Interviewer: The target is Group-specific protein, from Bacillales: MADRNHIKQLCSKFKGKEYGLVEFQNRLETAIFPDELEGFKHSLINELEEIRFTKLEENFYHLGLEVVEKILNRID
The starting binder is an antibody Fv, heavy chain HC and light chain LC, each numbered sequentially: VH: QVQLVQSGAEVKKPGSSVKVSCKASGGTFSGRTISWVRQAPGQGLEWMGGIIPAIDATNYAQKFQGRVTITADESTSTAYMELSSLRSEDTAVYYCARNEHLYPNRVMDVWGKGTTVTVSS VL: QSVLTQPPSVSAAPGQKVTISCSGSSSNIGSNGVSWYQQLPGTAPKLLIYDNNKRPSGIPDRFSGSKSGTSATLGITGLQTGDEADYYCGTTDPNLFLSFVFGGGTKLTVL

Folding the sequences together gives this model.
Amino acid sequence: MADRNHIKQLCSKFKGKEYGLVEFQNRLETAIFPDELEGFKHSLINELEEIRFTKLEENFYHLGLEVVEKILNRID
Amino acid sequence: QVQLVQSGAEVKKPGSSVKVSCKASGGTFSGRTISWVRQAPGQGLEWMGGIIPAIDATNYAQKFQGRVTITADESTSTAYMELSSLRSEDTAVYYCARNEHLYPNRVMDVWGKGTTVTVSS
Amino acid sequence: QSVLTQPPSVSAAPGQKVTISCSGSSSNIGSNGVSWYQQLPGTAPKLLIYDNNKRPSGIPDRFSGSKSGTSATLGITGLQTGDEADYYCGTTDPNLFLSFVFGGGTKLTVL
């Protein structure tokens, strides 16, 4: 069963800077999403990897928050 | 379907503060972006700022930075906008707005009716 | 002084068509979806178009949207006197978390 509260908690920890972008991605990879959102989960992971490998590190936080916004919109 | 119910009209003196509420009913609250938008008489729409309640994440338009505070109370499904150091030019209708399910964040398809704030001495 | 520029007013006769432009930049319109809002006199705004050209349920297909480069356009065909309203474009900036901006608005008069 998907754990929407766990996914929200991961997002909150990233916003609070408890996680950097790498840790946030690792935690999302193991989180259980609703079955209908597995394609969405894959797109999130791909987007986070694109940020890590193509963007300046000083922008990781703001770009990661844009990913958080997408997650919270879809899992709610 | 979500409804956004705003607090009633206010008359304020210059230099004071106003806090407008926006209660969401009939839908989800915490993961959606809630925006505050104002409109002075005869003027256009101005986005003031927004909040994602689930993570208490806020941002404000530069014009209002330092005078506006947007908060949310998940237990009552209510967002608040507080504007401080009021001036006569802050006389306006203040709206809350948000997206419904499946619309992109910050697309505002659900609007409150507006709260009129009048600042006069 | 919005970063999104709209003409202050447009007008046309009933039955005709009109377009309303919204000019921005590569960082906003060029990179993000545009939404359009109708505000009838004395009422709250209402969403007409999102993601450049998509209509919410209940919006008639005589309202259309498009985007080219850094400009967006709202089209209204078969004008009716009830379309007399203010129209606003809006968009975000992907480099600014939780951002939004409206255009200055366009007053449509149906003669």

Designer: The structures and binding outcomes discussed here are all computed by a structural model; they are likely, but nobody has verified them by measurement.

Interviewer: The first mutant is HC Asp56→Gln + LC Pro94→Arg. In CDR-H2, the backbone of Asp56 hydrogen-bonds target Lys15; in CDR-L3, Pro94 only brushes target Glu66. What is the expected binding outcome?

Designer: Probably much diminished binding, so the starting design stays the current lead. The model finds no placement it trusts, so new contacts can't be read. One possible reason is that Gln gives up Asp's negative charge near the positive Lys15.

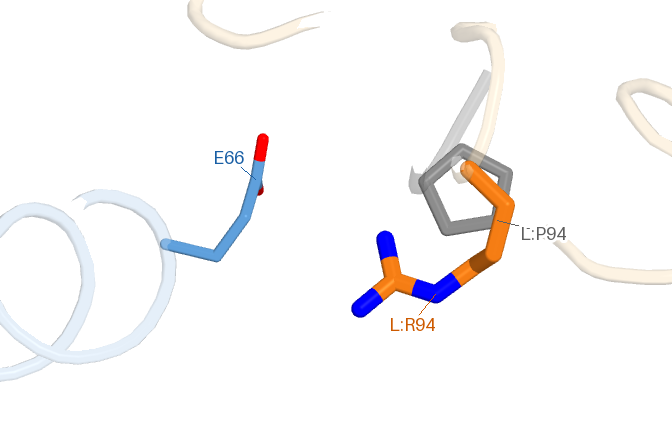
LC Pro94→Arg beside target Glu66, with the old side chain gray, the new one orange and the target blue. In every panel, a dashed line is a polar contact in that particular model; the discussion ignores those that don't recur across predictions.

Interviewer: True or false: HC Glu100→Leu + LC Pro94→Val strengthens binding to the target? Glu100, in CDR-H3, has no steady contact, and Pro94 still only grazes target Glu66.

Designer: False; predicted binding gets much weaker, and the lead is unchanged. Again the mutant has no reliable pose. Neither old residue holds much of the target, so the contacts don't explain the size of the loss.

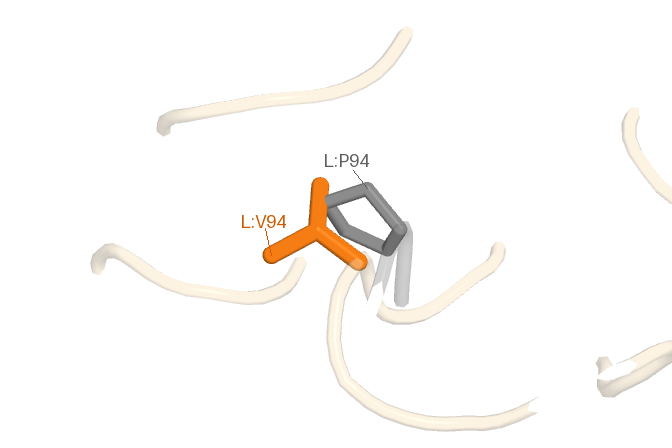
LC Pro94→Val modelled on the earlier pose, with no target residue close enough to draw.

Interviewer: Would HC Thr33→Lys + LC Leu96→Phe be considered an affinity-maturing change? Thr33, in CDR-H1, hydrogen-bonds target Glu69. Leu96, in CDR-L3, lies loosely against target Glu66.

Designer: No, it is predicted to erode affinity badly, and neither replacement is kept. The model can't settle how the mutant docks. Lys should suit the acidic Glu69 on charge alone, so simple charge matching doesn't account for the result.

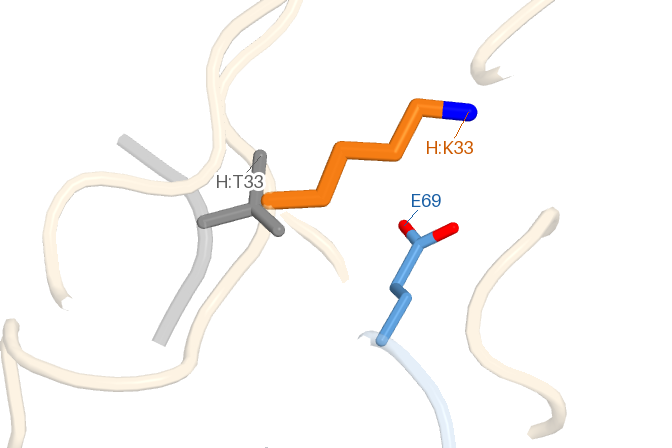
HC Thr33→Lys near target Glu69.

Interviewer: Next is HC Ile52→Tyr + LC Phe97→Leu. Ile52, in CDR-H2, packs against target Glu69, and Phe97, in CDR-L3, against target Leu65. What binding outcome is expected?

Designer: Probably far poorer binding; the current lead holds. No dependable interface emerges. Tyr is bulkier than Ile and may fit poorly, but Leu97 changes at the same time, so the blame can't be assigned.

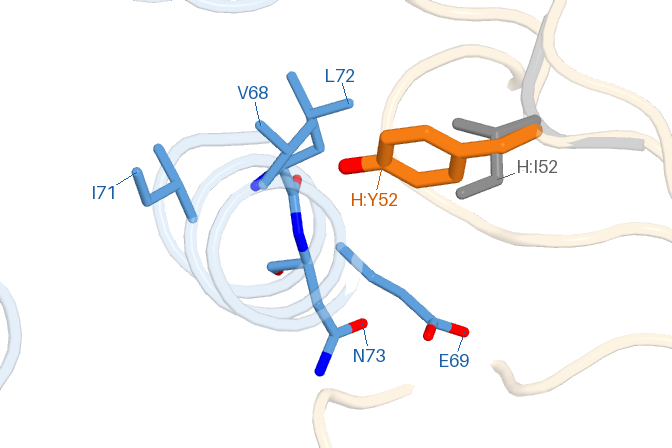
HC Ile52→Tyr on the earlier pose, near target Val68, Glu69, Ile71, Leu72 and Asn73.

Interviewer: True or false: LC Pro94→Tyr + LC Phe97→Lys strengthens binding? Pro94 touches target Glu66 lightly, while Phe97 packs on target Leu65.

Designer: False; binding is predicted to weaken greatly, and the lead remains. The mutant's pose is too uncertain to interpret. Lys puts a charge where a nonpolar ring met nonpolar Leu65, a likely mismatch.

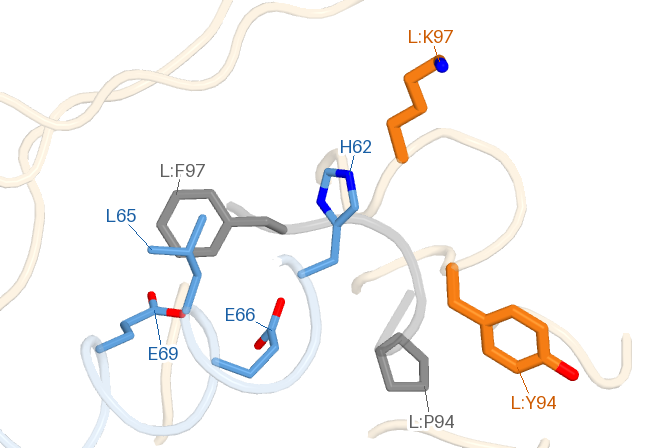
LC Pro94→Tyr and LC Phe97→Lys on the earlier pose, near target His62, Leu65, Glu66 and Glu69.

Interviewer: HC Thr33→Lys returns, now with LC Leu96→Asn. Thr33 hydrogen-bonds target Glu69 and Leu96 sits loosely by target Glu66. Would this pair be considered affinity-maturing?

Designer: No, a large loss of affinity is predicted, so both replacements are dropped. There is no trustworthy pose here either. Lys33 now fails beside two different partners, which makes it a suspect, though neither mutant isolates it.

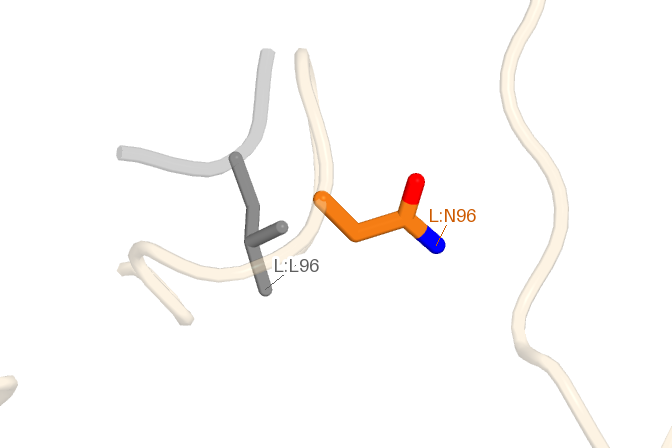
LC Leu96→Asn on the earlier pose, with no target residue close enough to draw.

Interviewer: Now two neighbours in CDR-H2: HC Asp56→Ser + HC Ala57→Arg. Asp56 offers its backbone to target Lys15, and Ala57 just reaches the same lysine. What is the expected outcome?

Designer: Probably much diminished binding; the lead carries on as it is. The model can't place the mutant with confidence. Ser removes a negative charge near Lys15 and Arg adds a positive one, so repulsion is a plausible reason.

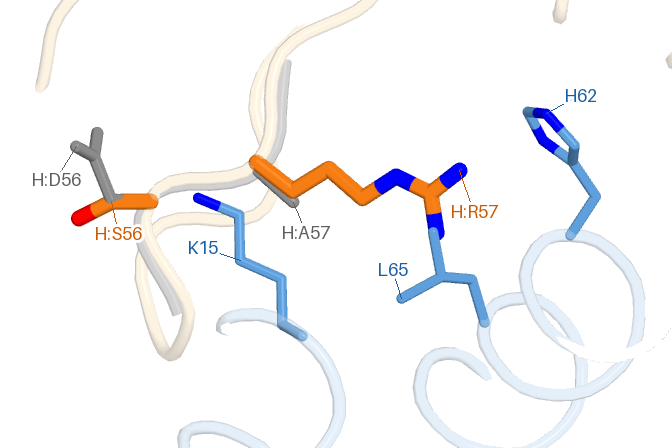
HC Asp56→Ser and HC Ala57→Arg on the earlier pose, near target Lys15, His62 and Leu65.

Interviewer: True or false: HC Phe29→Tyr + LC Leu98→Gln strengthens binding? Phe29, in CDR-H1, lightly touches target Asp76. Leu98, in CDR-L3, lightly touches target Glu66 and Glu69.

Designer: False; binding is predicted to get far weaker, and neither replacement is carried forward. No firm pose comes back. Both replacements add polarity to nonpolar side chains, which may be unwelcome at these spots.

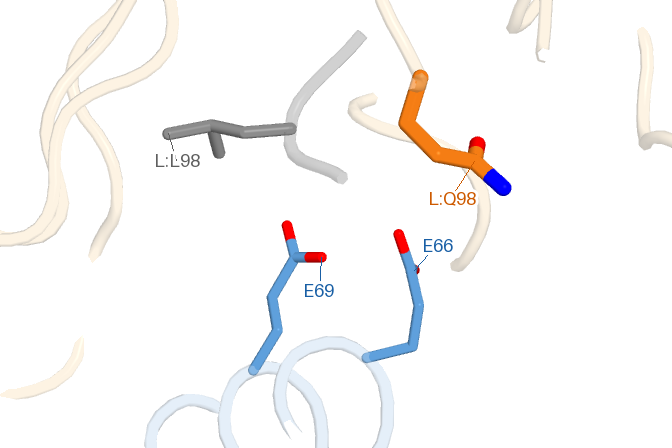
LC Leu98→Gln on the earlier pose, near target Glu66 and Glu69.

Interviewer: Would HC Arg32→Lys + LC Leu98→Ile mature affinity? Arg32, in CDR-H1, hydrogen-bonds target Asn73, and Leu98 grazes target Glu66 and Glu69.

Designer: No, affinity is predicted to erode severely, and the lead stands. The new contacts remain unknown. Lys keeps the positive charge but has fewer hydrogen-bonding groups than Arg, which may matter at Asn73.

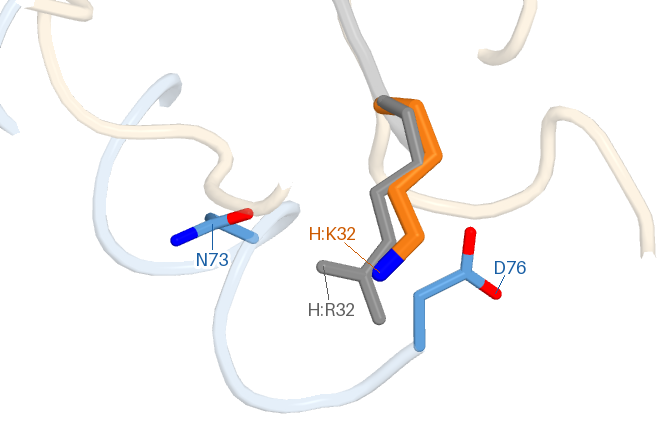
HC Arg32→Lys on the earlier pose, near target Asn73 and Asp76.

Interviewer: HC Ile52→Tyr comes back with HC His101→Lys. Ile52 packs on target Glu69; His101, in CDR-H3, has slight contact with target Asp76. What should we expect?

Designer: Probably a steep drop in binding, leaving the lead as it was. The docking is unresolved. Lys101 should be attracted to acidic Asp76, so suspicion falls on the bulkier Tyr52, now in two losing mutants but never alone.

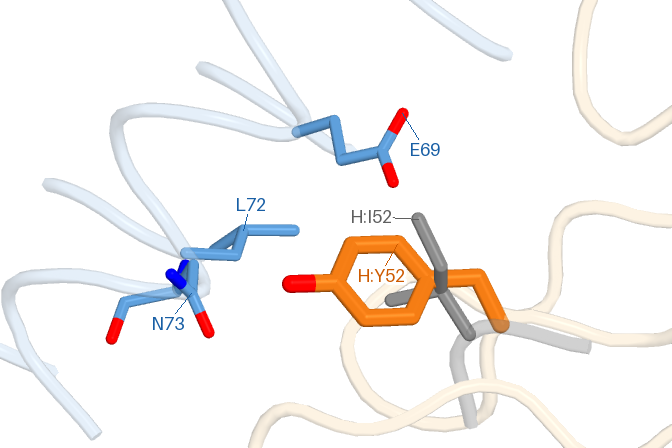
HC Ile52→Tyr near target Glu69, Leu72 and Asn73.

Interviewer: True or false: HC His101→Ala + HC Tyr103→Glu strengthens binding? His101 skims target Asp76, and the backbone of Tyr103, also in CDR-H3, hydrogen-bonds target Asn73.

Designer: False; binding is predicted to get weaker, by a clear margin, and the lead keeps both original residues. The mutant has no pose worth reading. Ala is much smaller than His and may leave less to meet Asp76.

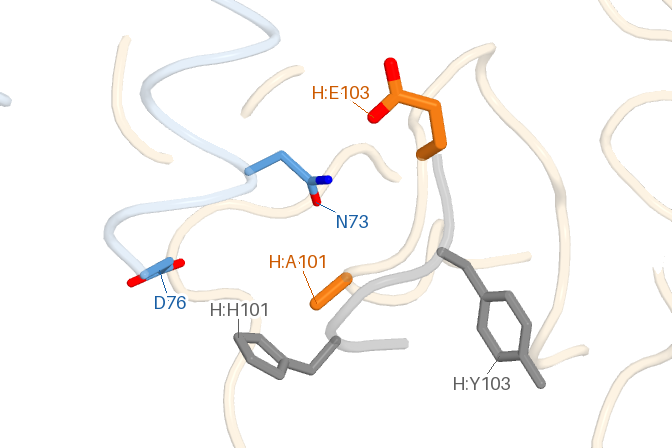
HC His101→Ala and HC Tyr103→Glu on the earlier pose, near target Asn73 and Asp76.

Interviewer: Would HC Thr28→Asn + HC Tyr103→Phe be an affinity-maturing change? Thr28, in CDR-H1, packs on target Asp76, and Tyr103 bonds target Asn73 through its backbone.

Designer: No, affinity is predicted to fall clearly, so the lead doesn't change. The model is unsure of the arrangement. Both replacements are modest, and the contacts offer no good explanation.

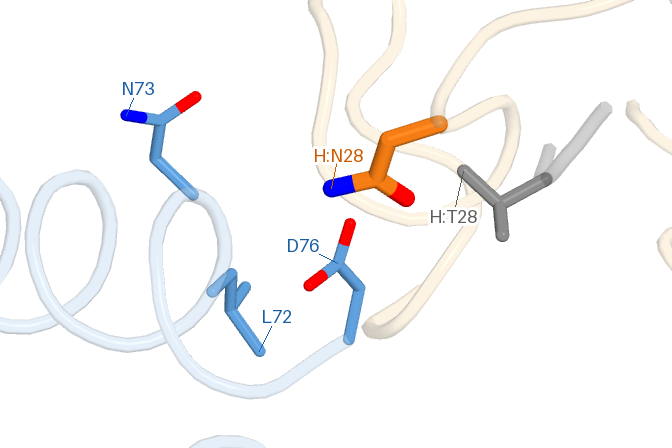
HC Thr28→Asn near target Leu72, Asn73 and Asp76.

Interviewer: Next, HC Thr33→Phe + LC Pro94→Val. Thr33 hydrogen-bonds target Glu69; Pro94 barely meets target Glu66. What is the expected binding outcome?

Designer: Probably improved binding, by a clear step, so Phe33 and Val94 both enter the current lead. Phe33 rests only lightly on Glu69, and Val94 has no steady contact. Elsewhere, HC Arg32 gains a salt bridge with target Asp76, while HC Tyr103 loses its backbone bond to target Asn73 and HC Asn105 stops packing on that residue. The oppositely charged Arg32 and Asp76 may account for part of the gain, but the two replacements aren't separated.

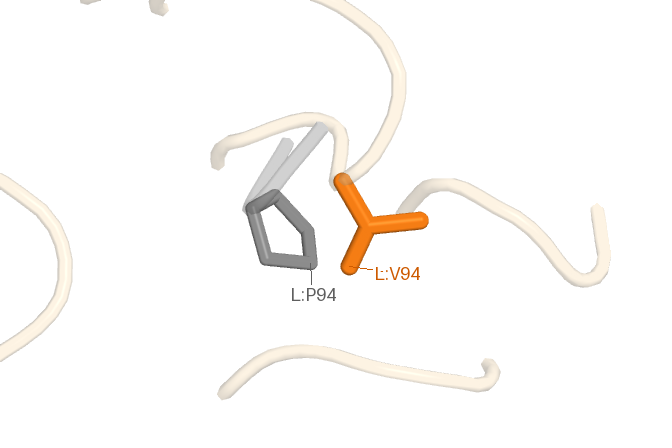
LC Pro94→Val, with no target residue close enough to draw.

Interviewer: True or false: HC Ser30→Asn + HC Arg32→Ser strengthens binding? In this lead, Ser30, in CDR-H1, lightly touches target Asp76. Arg32 hydrogen-bonds target Asn73 and forms a salt bridge with Asp76.

Designer: False; predicted binding becomes much weaker, and the lead keeps Ser30 and Arg32. The mutant's contacts can't be read. Ser has no positive charge to pair with Asp76, a likely part of the loss.

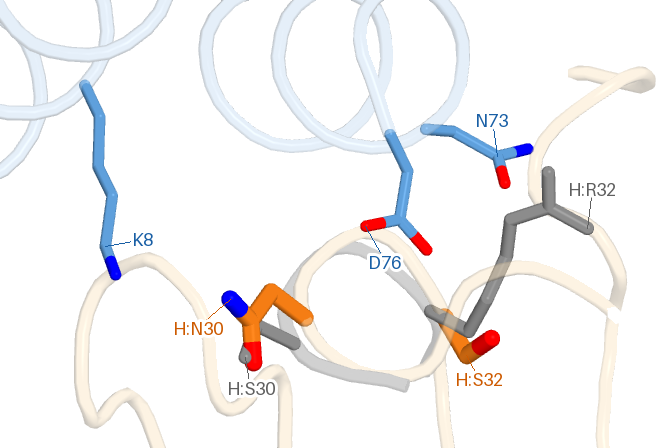
HC Ser30→Asn and HC Arg32→Ser on the earlier pose, near target Lys8, Asn73 and Asp76.

Interviewer: Would HC Thr28→Ser + LC Phe97→Met be considered affinity-maturing? Thr28 packs on target Asp76, and Phe97 packs on target His62 and Leu65.

Designer: Yes, it is predicted to mature affinity by a large margin, and both replacements join the lead. Ser28 now hydrogen-bonds Asp76, and Met97 packs on target Tyr61 as well as His62 and Leu65. HC Phe33 now packs on target Glu69, and the side chain of HC Asn105 hydrogen-bonds target Glu66, including its backbone. HC Ala54 loses its packing on target Leu72. Met's long, flexible, nonpolar chain may suit the LC contact, but the gain belongs to the pair.

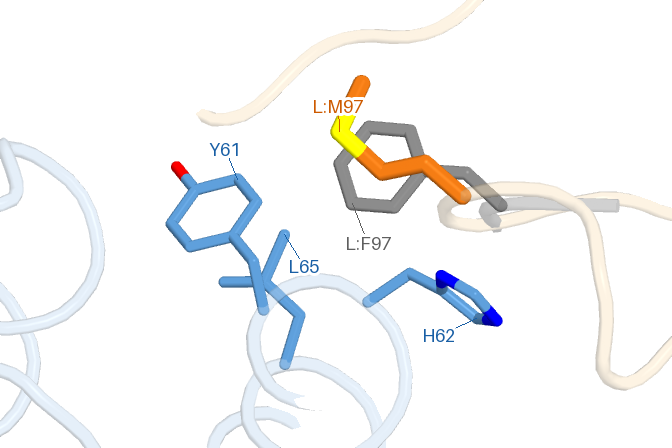
LC Phe97→Met near target Tyr61, His62 and Leu65.

Interviewer: Now HC Phe29→Tyr + LC Leu98→Pro. Phe29 has a light touch on target Asp76, and Leu98 now packs on target Leu65. What outcome is expected?

Designer: Probably far weaker binding; the lead retains Phe29 and Leu98. No convincing pose appears. Pro is smaller and more rigid than Leu, so it may cover Leu65 less well.

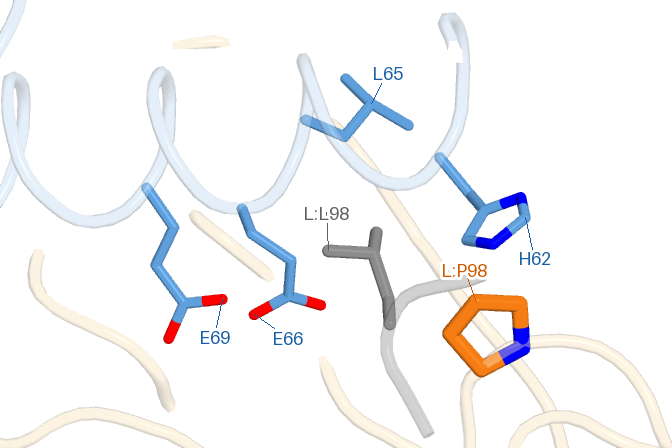
LC Leu98→Pro on the earlier pose, near target His62, Leu65, Glu66 and Glu69.

Interviewer: True or false: HC Phe29→Tyr + HC Ala54→Ser strengthens binding? Phe29 sits lightly by target Asp76, and Ala54, in CDR-H2, lightly by target Lys8.

Designer: False; binding is predicted to drop sharply, and the lead is kept. The interface can't be modelled reliably. Tyr29 has now lost with three partners, so its added hydroxyl may be poorly tolerated, though it is never tested alone.

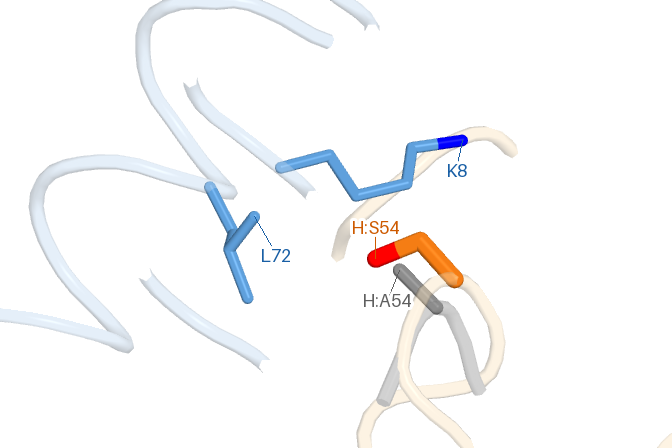
HC Ala54→Ser on the earlier pose, near target Lys8 and Leu72.

Interviewer: Would HC Ser30→Asn + LC Asn95→Gln mature affinity? Ser30 barely reaches target Asp76, and Asn95, in CDR-L3, has loose contact with target Asn59 and His62.

Designer: No, it is predicted to erode affinity heavily, so neither replacement is adopted. This time the new contacts are visible: Asn30 still grazes Asp76, and the backbone of Gln95 hydrogen-bonds His62. They look no worse than before, so they don't explain the loss.

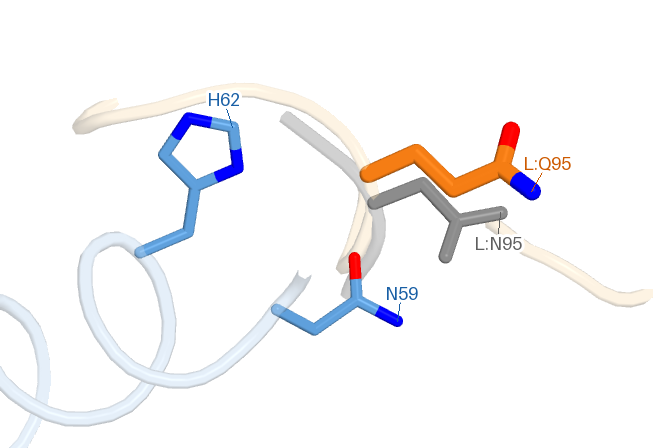
LC Asn95→Gln near target Asn59 and His62.

Interviewer: Which design stands as the best overall, and how does it compare with the start?

Designer: It is the lead carrying HC Thr28→Ser, HC Thr33→Phe, LC Pro94→Val and LC Phe97→Met, with predicted binding far better than the start: VH: QVQLVQSGAEVKKPGSSVKVSCKASGGSFSGRFISWVRQAPGQGLEWMGGIIPAIDATNYAQKFQGRVTITADESTSTAYMELSSLRSEDTAVYYCARNEHLYPNRVMDVWGKGTTVTVSS VL: QSVLTQPPSVSAAPGQKVTISCSGSSSNIGSNGVSWYQQLPGTAPKLLIYDNNKRPSGIPDRFSGSKSGTSATLGITGLQTGDEADYYCGTTDVNLMLSFVFGGGTKLTVL

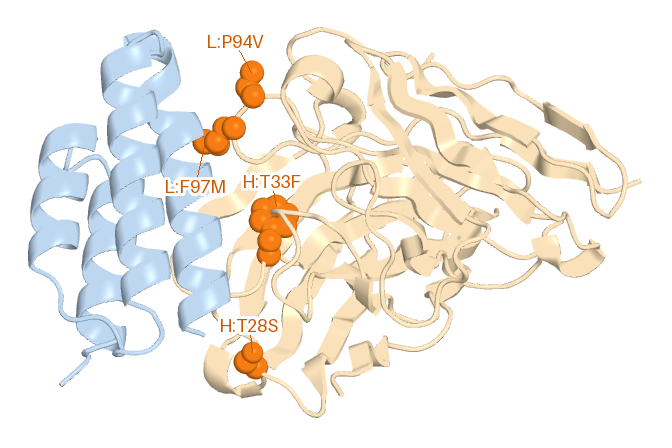
The whole final complex, target pale blue and binder pale orange, with the side chains that differ from the start as orange spheres.

Interviewer: What does this target want from a binder?

Designer: The predictions favor matching its charges and covering its nonpolar patches. On HC, Arg32 pairs with target Asp76 and Arg106 with target Glu66 and Glu69. Keep Arg at 32: Lys and Ser both appear only in losing mutants. Arg106 is never varied, so its value is inferred from its contacts.

At HC 28, a small hydroxyl residue, Ser, is favored against Asp76; Asn loses in its one pairing. At HC 33, Phe is favored over Lys. Keep Ile at HC 52 rather than Tyr, Phe at HC 29 rather than Tyr, and Ser at HC 30 rather than Asn. Asp56 is best left near target Lys15, and adding positive charge beside it looks risky. HC Ile55, packed among target Cys11, Ser12, Lys15 and Leu72, and HC Asn105, bonded to Glu66, also look worth keeping, though neither is tested.

On LC, position 97 wants a nonpolar side chain, with Met the best seen. Leu loses there, but alongside Tyr52, so it isn't ruled out. Leu98 packs on target Leu65, and Gln, Ile and Pro all lose in its place. Val94 suits the final design, where its backbone bonds target His62. LC 96 remains unclear, since its replacements are only tried beside the suspect Lys33.

Every replacement here is tested in a pair, so these are leanings about single positions, not proof.